The target is an RES domain-containing protein, or possibly one domain of it: MRLYRIAPERFLANLSGRGASYHDGARWNDPGHPVLYFGTSASVAMLEMGNYIPDPRLVPKDFRLGIYDVQSSAVEKIGVDELADGWDLFPPPEHTRRLGTAFLSAARNLILLVPSTAAAGIDQVAVVNPLHPDMDNVSLIDIRARIYNPRLFQGIQ

The starting binder is a nanobody, numbered sequentially along its chain: QVQLVESGGGLVQSGDSLRLSCTASGRISGHYSRGWYRQAPGKRRELVADILDDGYTDYADSVKGRFTISRDNTKDTVYLQMNSLKPEDTAVYYCNAEDEDNFYFYWGKGTQVTVSS

This is the structural model for those sequences.
């Protein structure tokens, strides 16, 4: 499968999963669990990032779209119908953190597919366990500049 | 609801120094990477300097040897010491905070730095 990440180019090769989400927790992990978050499409990665960059002129020159190839069948999924109300609120609720922590601690699968908050829960984010043996089958295969079409935001001005 | 607030910008002459500060007004842990970006009129926002959560620093070639990034995690503050300023350094300077492994990052509103010849 293909996974997508938008970040400064210098971060795209680092798959340790020991950043701020590891230390502080995030939507799908309690503190103390190495973790990586990807979009299952470039559009999901762009929309998840879009909460923090309202204008394409604010996307810095060092930001890139990273495209990763994943050669693994070790995938499980949580559908939006399995989630309690408020799963998509900020700050992230405890029940989504506990579901993701259970996945990471079990270490049975490489990837947990979860609903993205960006598209009404229809599209998916990939929560990846960097400690799973199949992490060796994850590779950065392409890096793209010009993440947004400049015309996308013409109607906001 | 994290907000980053820059301070220390202004109008100075070529060769002068300025020190920018950026403080979080909410809960940002010291585990975020912090950076300074700048945007001159008609240009895209570009990295000036960053400091990773482990203390590793990186700089744009145009500022190496003149600018120094540092952080004080007890104050959730990042600094940019700018020495030997040039007219080419004129820009709005933005600080940020980013989670290297997630979609989370935050930006300040910017502070103007103007360097006259």

None of these binders was made or tested, so every structure and binding effect is a computed prediction.

## Variant 1: CDR3

Predicted result for E100D+N102G+F105S: a large setback. In the parent, E100 lay against the target's F11, N102 hydrogen-bonded to its S21, and F105 filled a hydrophobic patch formed by its M49, Y52, I53 and F63. The variant had no reliable docked structure. Shortening all three side chains may have removed too much support at once.

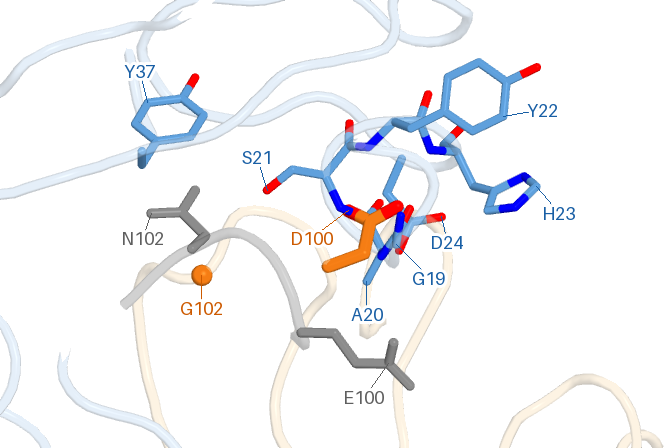
E100D and N102G on the parent's pose near target S21 and Y37, with old side chains gray, new ones orange and target residues blue. The close-ups each come from a single predicted structure, whose polar contacts are dashed; the description keeps to bonds found in a majority of the models.

## Variant 2: CDR3 again

E98R+Y104G+F105S was predicted to impair binding severely, and left no dependable pose. The parent's E98 had touched target P8 and F11, while Y104 rested against target A26 and Y52. The substitutions reversed a charge and removed two neighboring aromatic rings, so the cause could not be singled out.

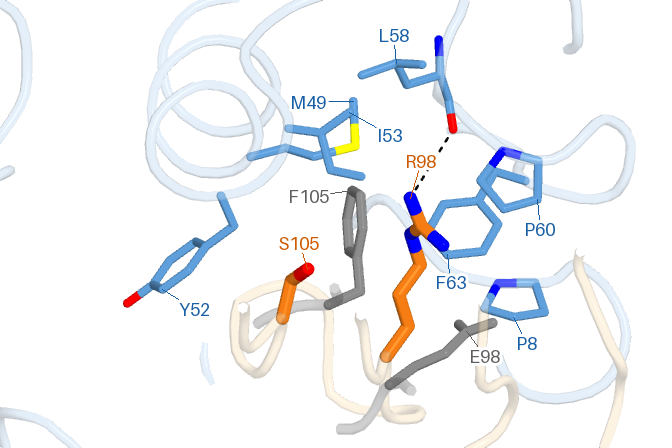
E98R and F105S beside target P8, M49, Y52, I53 and F63.

## Variant 3: all three loops

In modelled binding, H31T+D50Q+F103H was heavily impaired, with no convincing placement. H31 in CDR1 had contacted target A20 and H23, and D50 in CDR2 had formed a salt bridge with target R10, which neutral glutamine cannot do. F103 had occupied a pocket of target Y37, F38, E48 and V125, whose largely nonpolar lining probably suits histidine less.

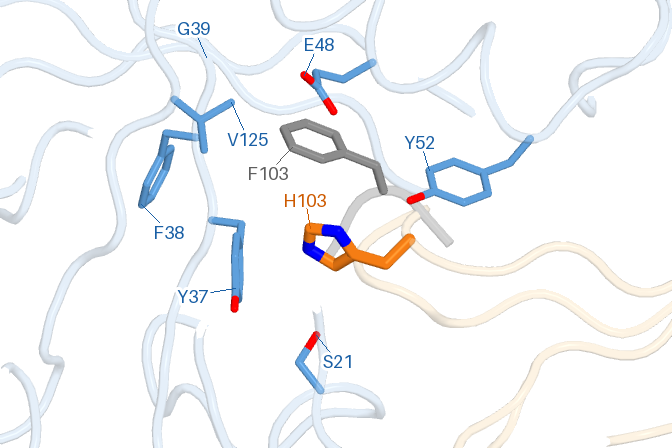
F103H among target Y37, F38, E48 and V125.

## Variant 4: positions 98, 102 and 106

E98W+N102V+Y106M on the target: a probable impairment, by prediction. W98 kept target P8 and traded F11 for F63. V102 still touched target Y37 but had no polar group to bond with S21, and M106 lost tyrosine's contact with target Y52. The pose shifted, and the binder's E100 lost its backbone hydrogen bond to target R5. These losses plausibly outweighed the new hydrophobic contacts.

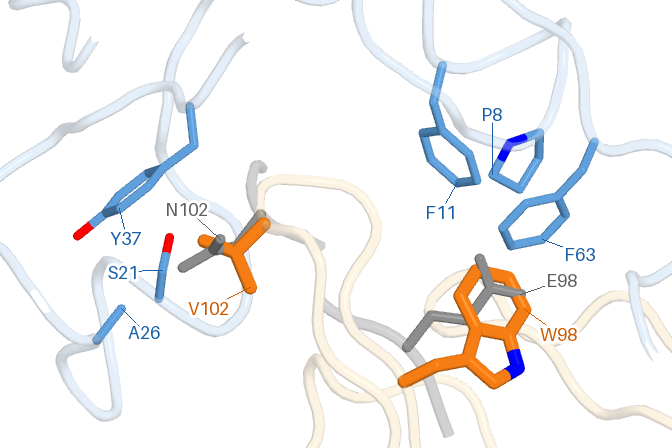
N102V and E98W near target P8, F11, S21, Y37 and F63.

## Variant 5: aromatic positions

With Y32V+F103W+Y104F in place, the binder was predicted to fall far short of the parent, and could not be docked reliably. Y32 in CDR1 had covered target A20, and valine has less reach. Tryptophan may also have crowded the F103 pocket, while position 104 lost only a hydroxyl.

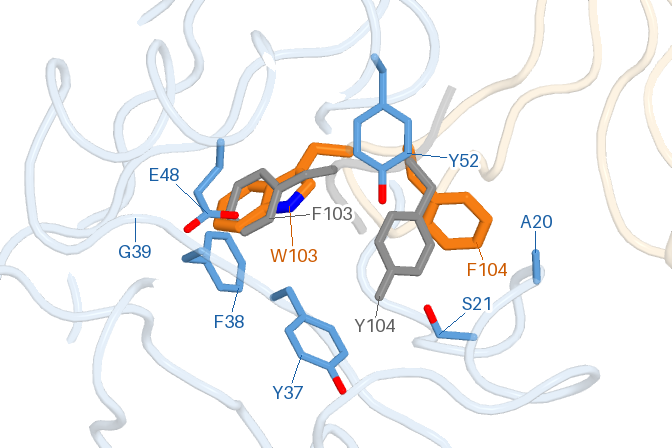
F103W and Y104F near target Y37, F38, E48 and Y52.

## Variant 6: positions 56 and 105

Computed result for Y56L+F105A: a large setback, with no trustworthy pose. Y56 in CDR2 had made no lasting target contact, whereas F105 had spanned the patch around target I53. Uncovering that patch with nothing to replace the ring may have been costly, though an indirect effect of Y56L remained possible.

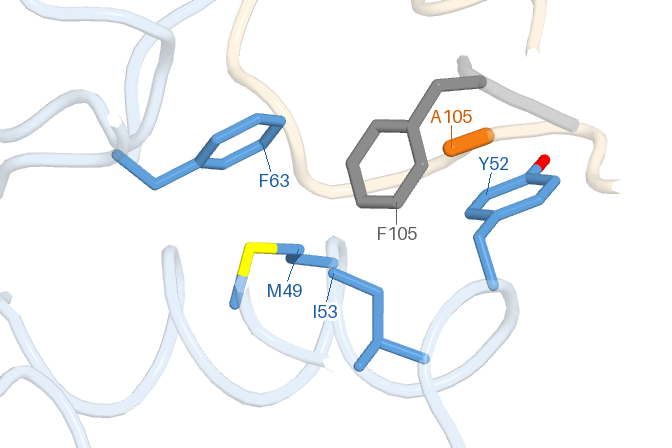
F105A on the parent's pose, facing target M49, Y52, I53 and F63.

## Variant 7: CDR1 and position 104

S29N+Y32V+Y104D was predicted to weaken binding sharply, and its placement was uncertain. The parent's S29 had hydrogen-bonded to target D24, close to where Y32 met target A20. Both contacts were put at risk, and aspartate brought a charge where a ring had lain against target A26 and Y52.

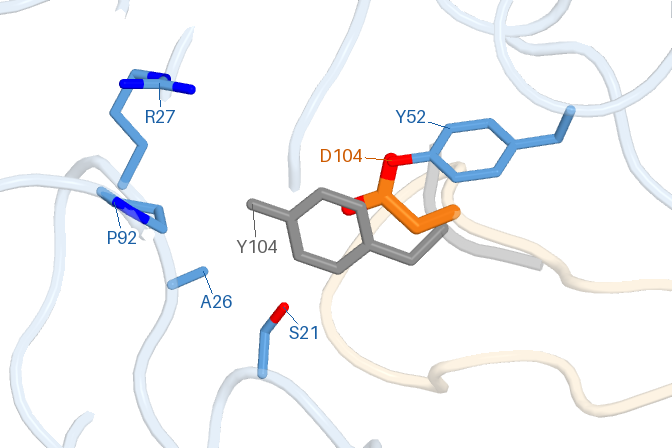
Y104D on the parent's pose, near target A26 and Y52.

## Variant 8: neighbors in CDR1

The H31Y+Y32R variant's expected binding was badly impaired, and no credible complex emerged. Both original residues had leaned on the target's helical stretch at A20, with H31 also reaching H23. Position 31 stayed aromatic, but position 32 became flexible and charged, perhaps a poor cover for a small alanine.

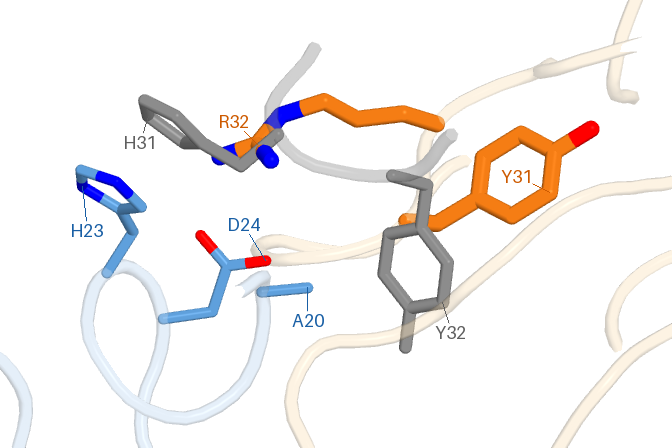
H31Y and Y32R on the parent's pose, beside target A20, H23 and D24.

## Variant 9: CDR2 and CDR3

L52W+D99Y+F103R on the target: a probable severe impairment in the model, without a settled pose. L52 had touched target F11, and D99 had hydrogen-bonded to the target backbone at A20 and S21 and to the S21 side chain. Tyrosine is unlikely to reproduce that compact arrangement, and arginine would put a charge into F103's mostly hydrophobic pocket.

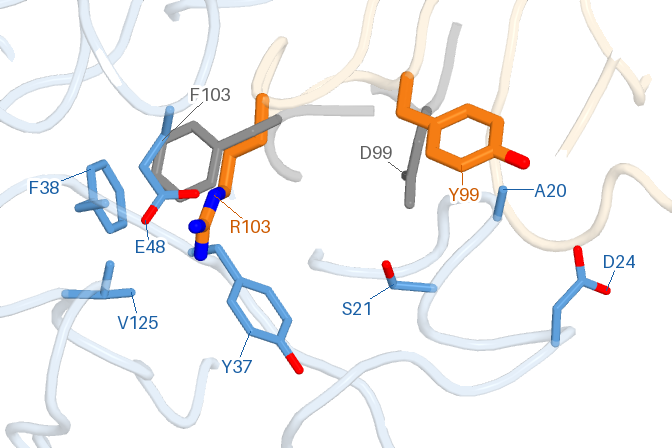
F103R and D99Y on the parent's pose, near target A20, S21, Y37, F38 and E48.

## Variant 10: two serines

Carrying D53S+F105S, the binder was predicted to trail the parent by a wide margin, again with no reliable pose. D53 in CDR2 had only grazed target R18 and G19. The likelier culprit was therefore F105S, which offered a small polar group to a hydrophobic patch.

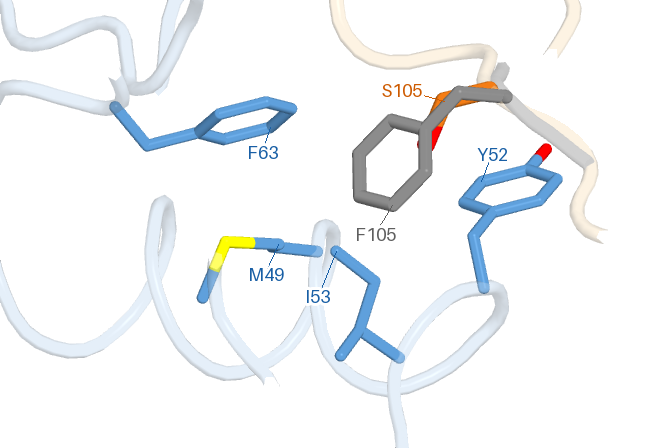
F105S facing target M49, Y52, I53 and F63.

## Variant 11: the middle of CDR3

Predicted result for D99W+D101E+F103L: a large setback, with docking unresolved. D101 had formed a salt bridge with target R5 and hydrogen bonds to the target backbone at R18, G19 and Y37. Glutamate keeps the charge but may overshoot so close a fit. Meanwhile, D99 lost its carboxylate and F103 its ring.

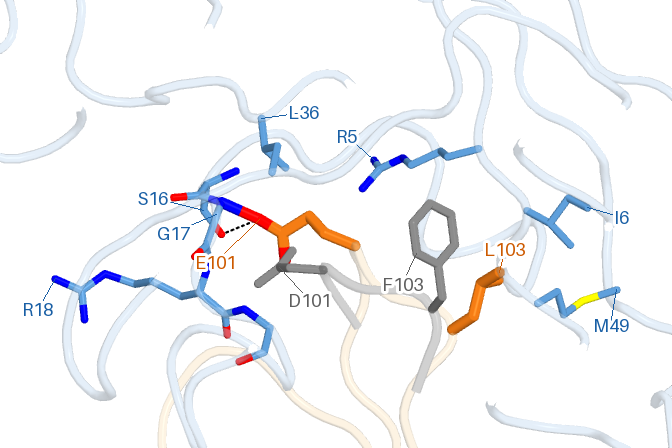
D101E and F103L near target R5, R18, G19, L36 and M49.

## Variant 12: positions 27, 98 and 105

R27N+E98R+F105A was predicted to improve binding. N27 brushed target D24, where arginine had made no lasting contact. A105 kept target Y52 and I53 but released M49 and F63, and R98 moved from target P8 and F11 to F63. As the pose shifted, the binder's Y32 replaced S29 as hydrogen-bond partner to target D24.

E98R and F105A had each appeared in losing variants. Together, arginine's long chain may have covered surface that the phenylalanine vacated, although no variant isolated this pairing. This became the parent.

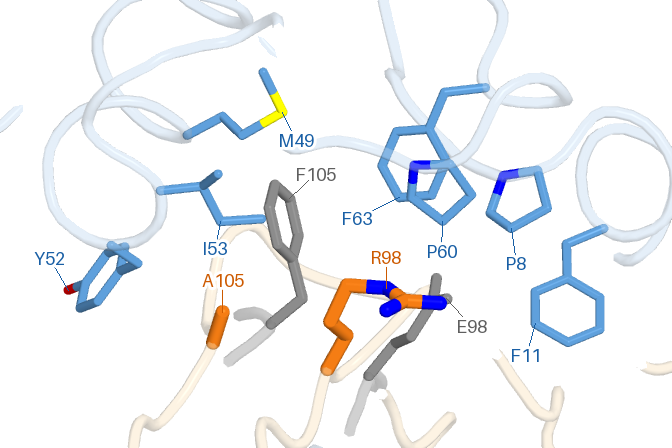
F105A and E98R near target Y52, I53, P60 and F63.

## Variant 13: positions 31 and 99

In modelled binding, H31F+D99E was greatly impaired and had no dependable pose. In the new parent, H31 hydrogen-bonded to target H23, which phenylalanine's ring cannot do. D99 bonded to both the backbone and side chain of target S21, and glutamate's extra length may have spoiled that geometry.

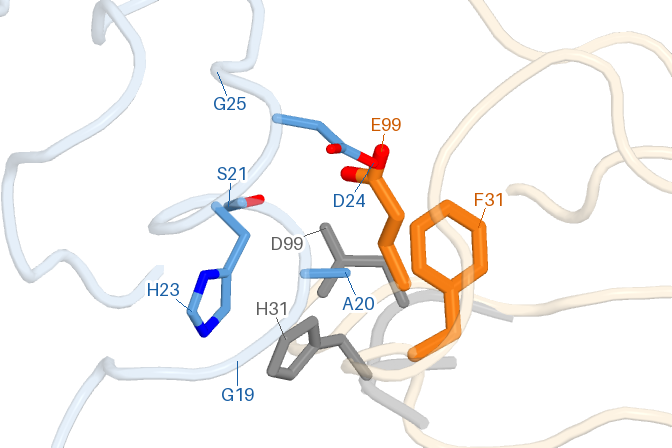
D99E and H31F on the parent's pose, near target A20, S21 and H23.

## Variant 14: positions 53 and 104

D53S+Y104T on the target: a probable improvement, as computed. S53 barely reached target F11, which aspartate had contacted, and the binder's D54 took up that contact. T104 stayed against target Y52 but gave up A26 and a hydrogen bond to the backbone of target R27. These contacts did not explain the gain, but the large ring at 104 was evidently dispensable here. Both substitutions were carried forward.

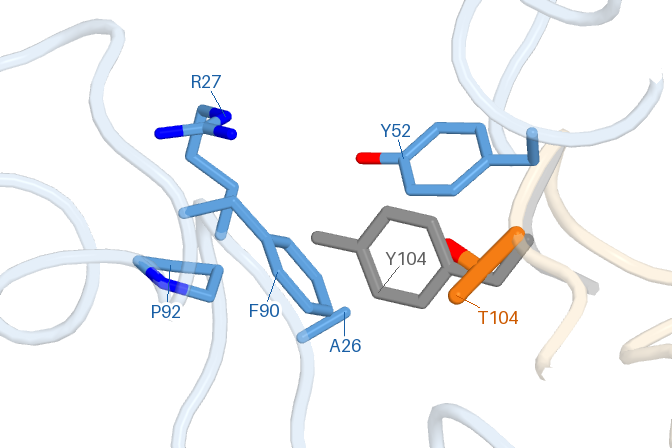
Y104T beside target A26, R27 and Y52.

## Variant 15: CDR1 and CDR2

With I28T+H31Y+L52G in place, the binder was predicted to outbind the parent. T28 settled against target D24, which isoleucine had only skimmed. Y31 kept target A20 and H23, though without histidine's hydrogen bond.

G52 surrendered most of leucine's contact with target P8, R10 and F11, but the binder's D54 gained contact with R10, and its D50 no longer sat close to the like-charged target D62. Glycine may have let CDR2 arrange its charges more comfortably. All three substitutions entered the parent.

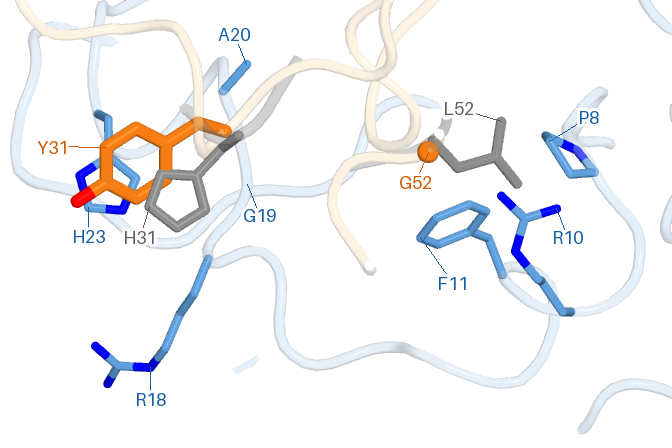
H31Y and L52G near target R10, F11, A20 and H23.

## Variant 16: positions 31, 33 and 100

Predicted result for Y31T+S33R+E100F: a large setback. T31 retained target A20 and H23 and added G19. Where serine had grazed target F11, R33 formed a salt bridge with target D62 but also approached the positive R10. F100 added target F63 but lost the backbone hydrogen bond to R5, and neighboring D101 lost its salt bridge to that arginine. Charge repulsion and the loosened hold on R5 probably outweighed the additions.

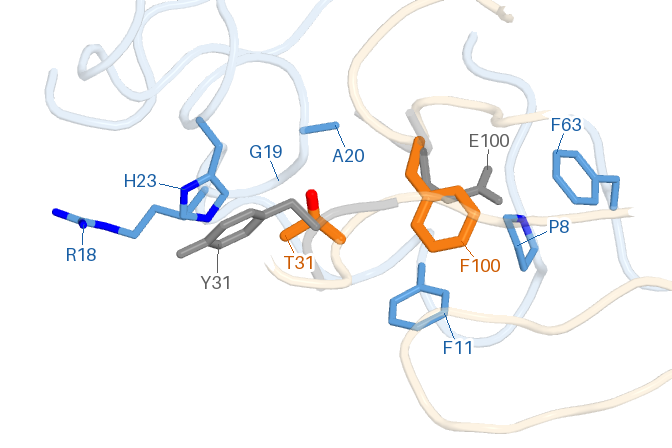
E100F and Y31T near target P8, F11, A20, H23 and F63.

## What the target wants

The best design was variant 15, predicted to bind far better than the start, with a confidently modelled interface. It carried R27N+I28T+H31Y+L52G+D53S+E98R+Y104T+F105A: QVQLVESGGGLVQSGDSLRLSCTASGNTSGYYSRGWYRQAPGKRRELVADIGSDGYTDYADSVKGRFTISRDNTKDTVYLQMNSLKPEDTAVYYCNARDEDNFTAYWGKGTQVTVSS

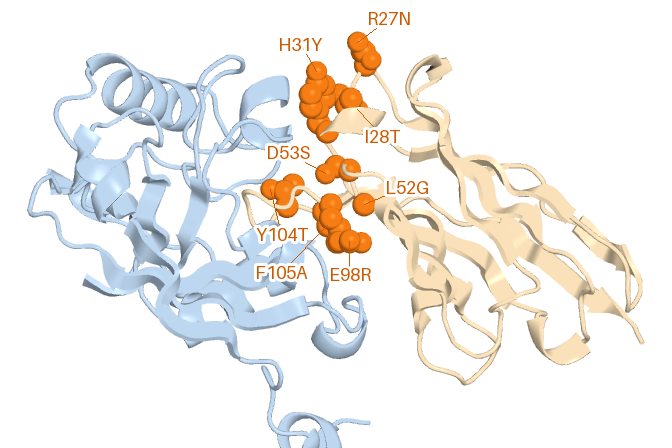
The final complex, with the target pale blue, the binder pale orange and the changed side chains as orange spheres.

The predictions favor preserving the middle of the binder's CDR3. Short, polar D99 and N102 bond to target S21, E100's backbone and D101's carboxylate hold target R5, and F103 fills the pocket by target Y37 and F38. In CDR1, they favor tyrosine at 32 against target A20 and D24. Every variant touching these positions lost ground, though always with other substitutions present.

Around that core, the predictions favor arginine at 98 across target I53, P60 and F63, together with alanine at 105 and threonine at 104. Tyrosine at 31 suits target A20 and H23, while small residues at 52 and 53 accompany a salt bridge from the binder's D54 to target R10. These preferences came from combinations, and several of the same substitutions lost in other company.

The predictions argue against lengthening the aspartates at 99 and 101, putting polar or bulkier groups at 103, placing serine at 105, and bringing positive charge near target R10.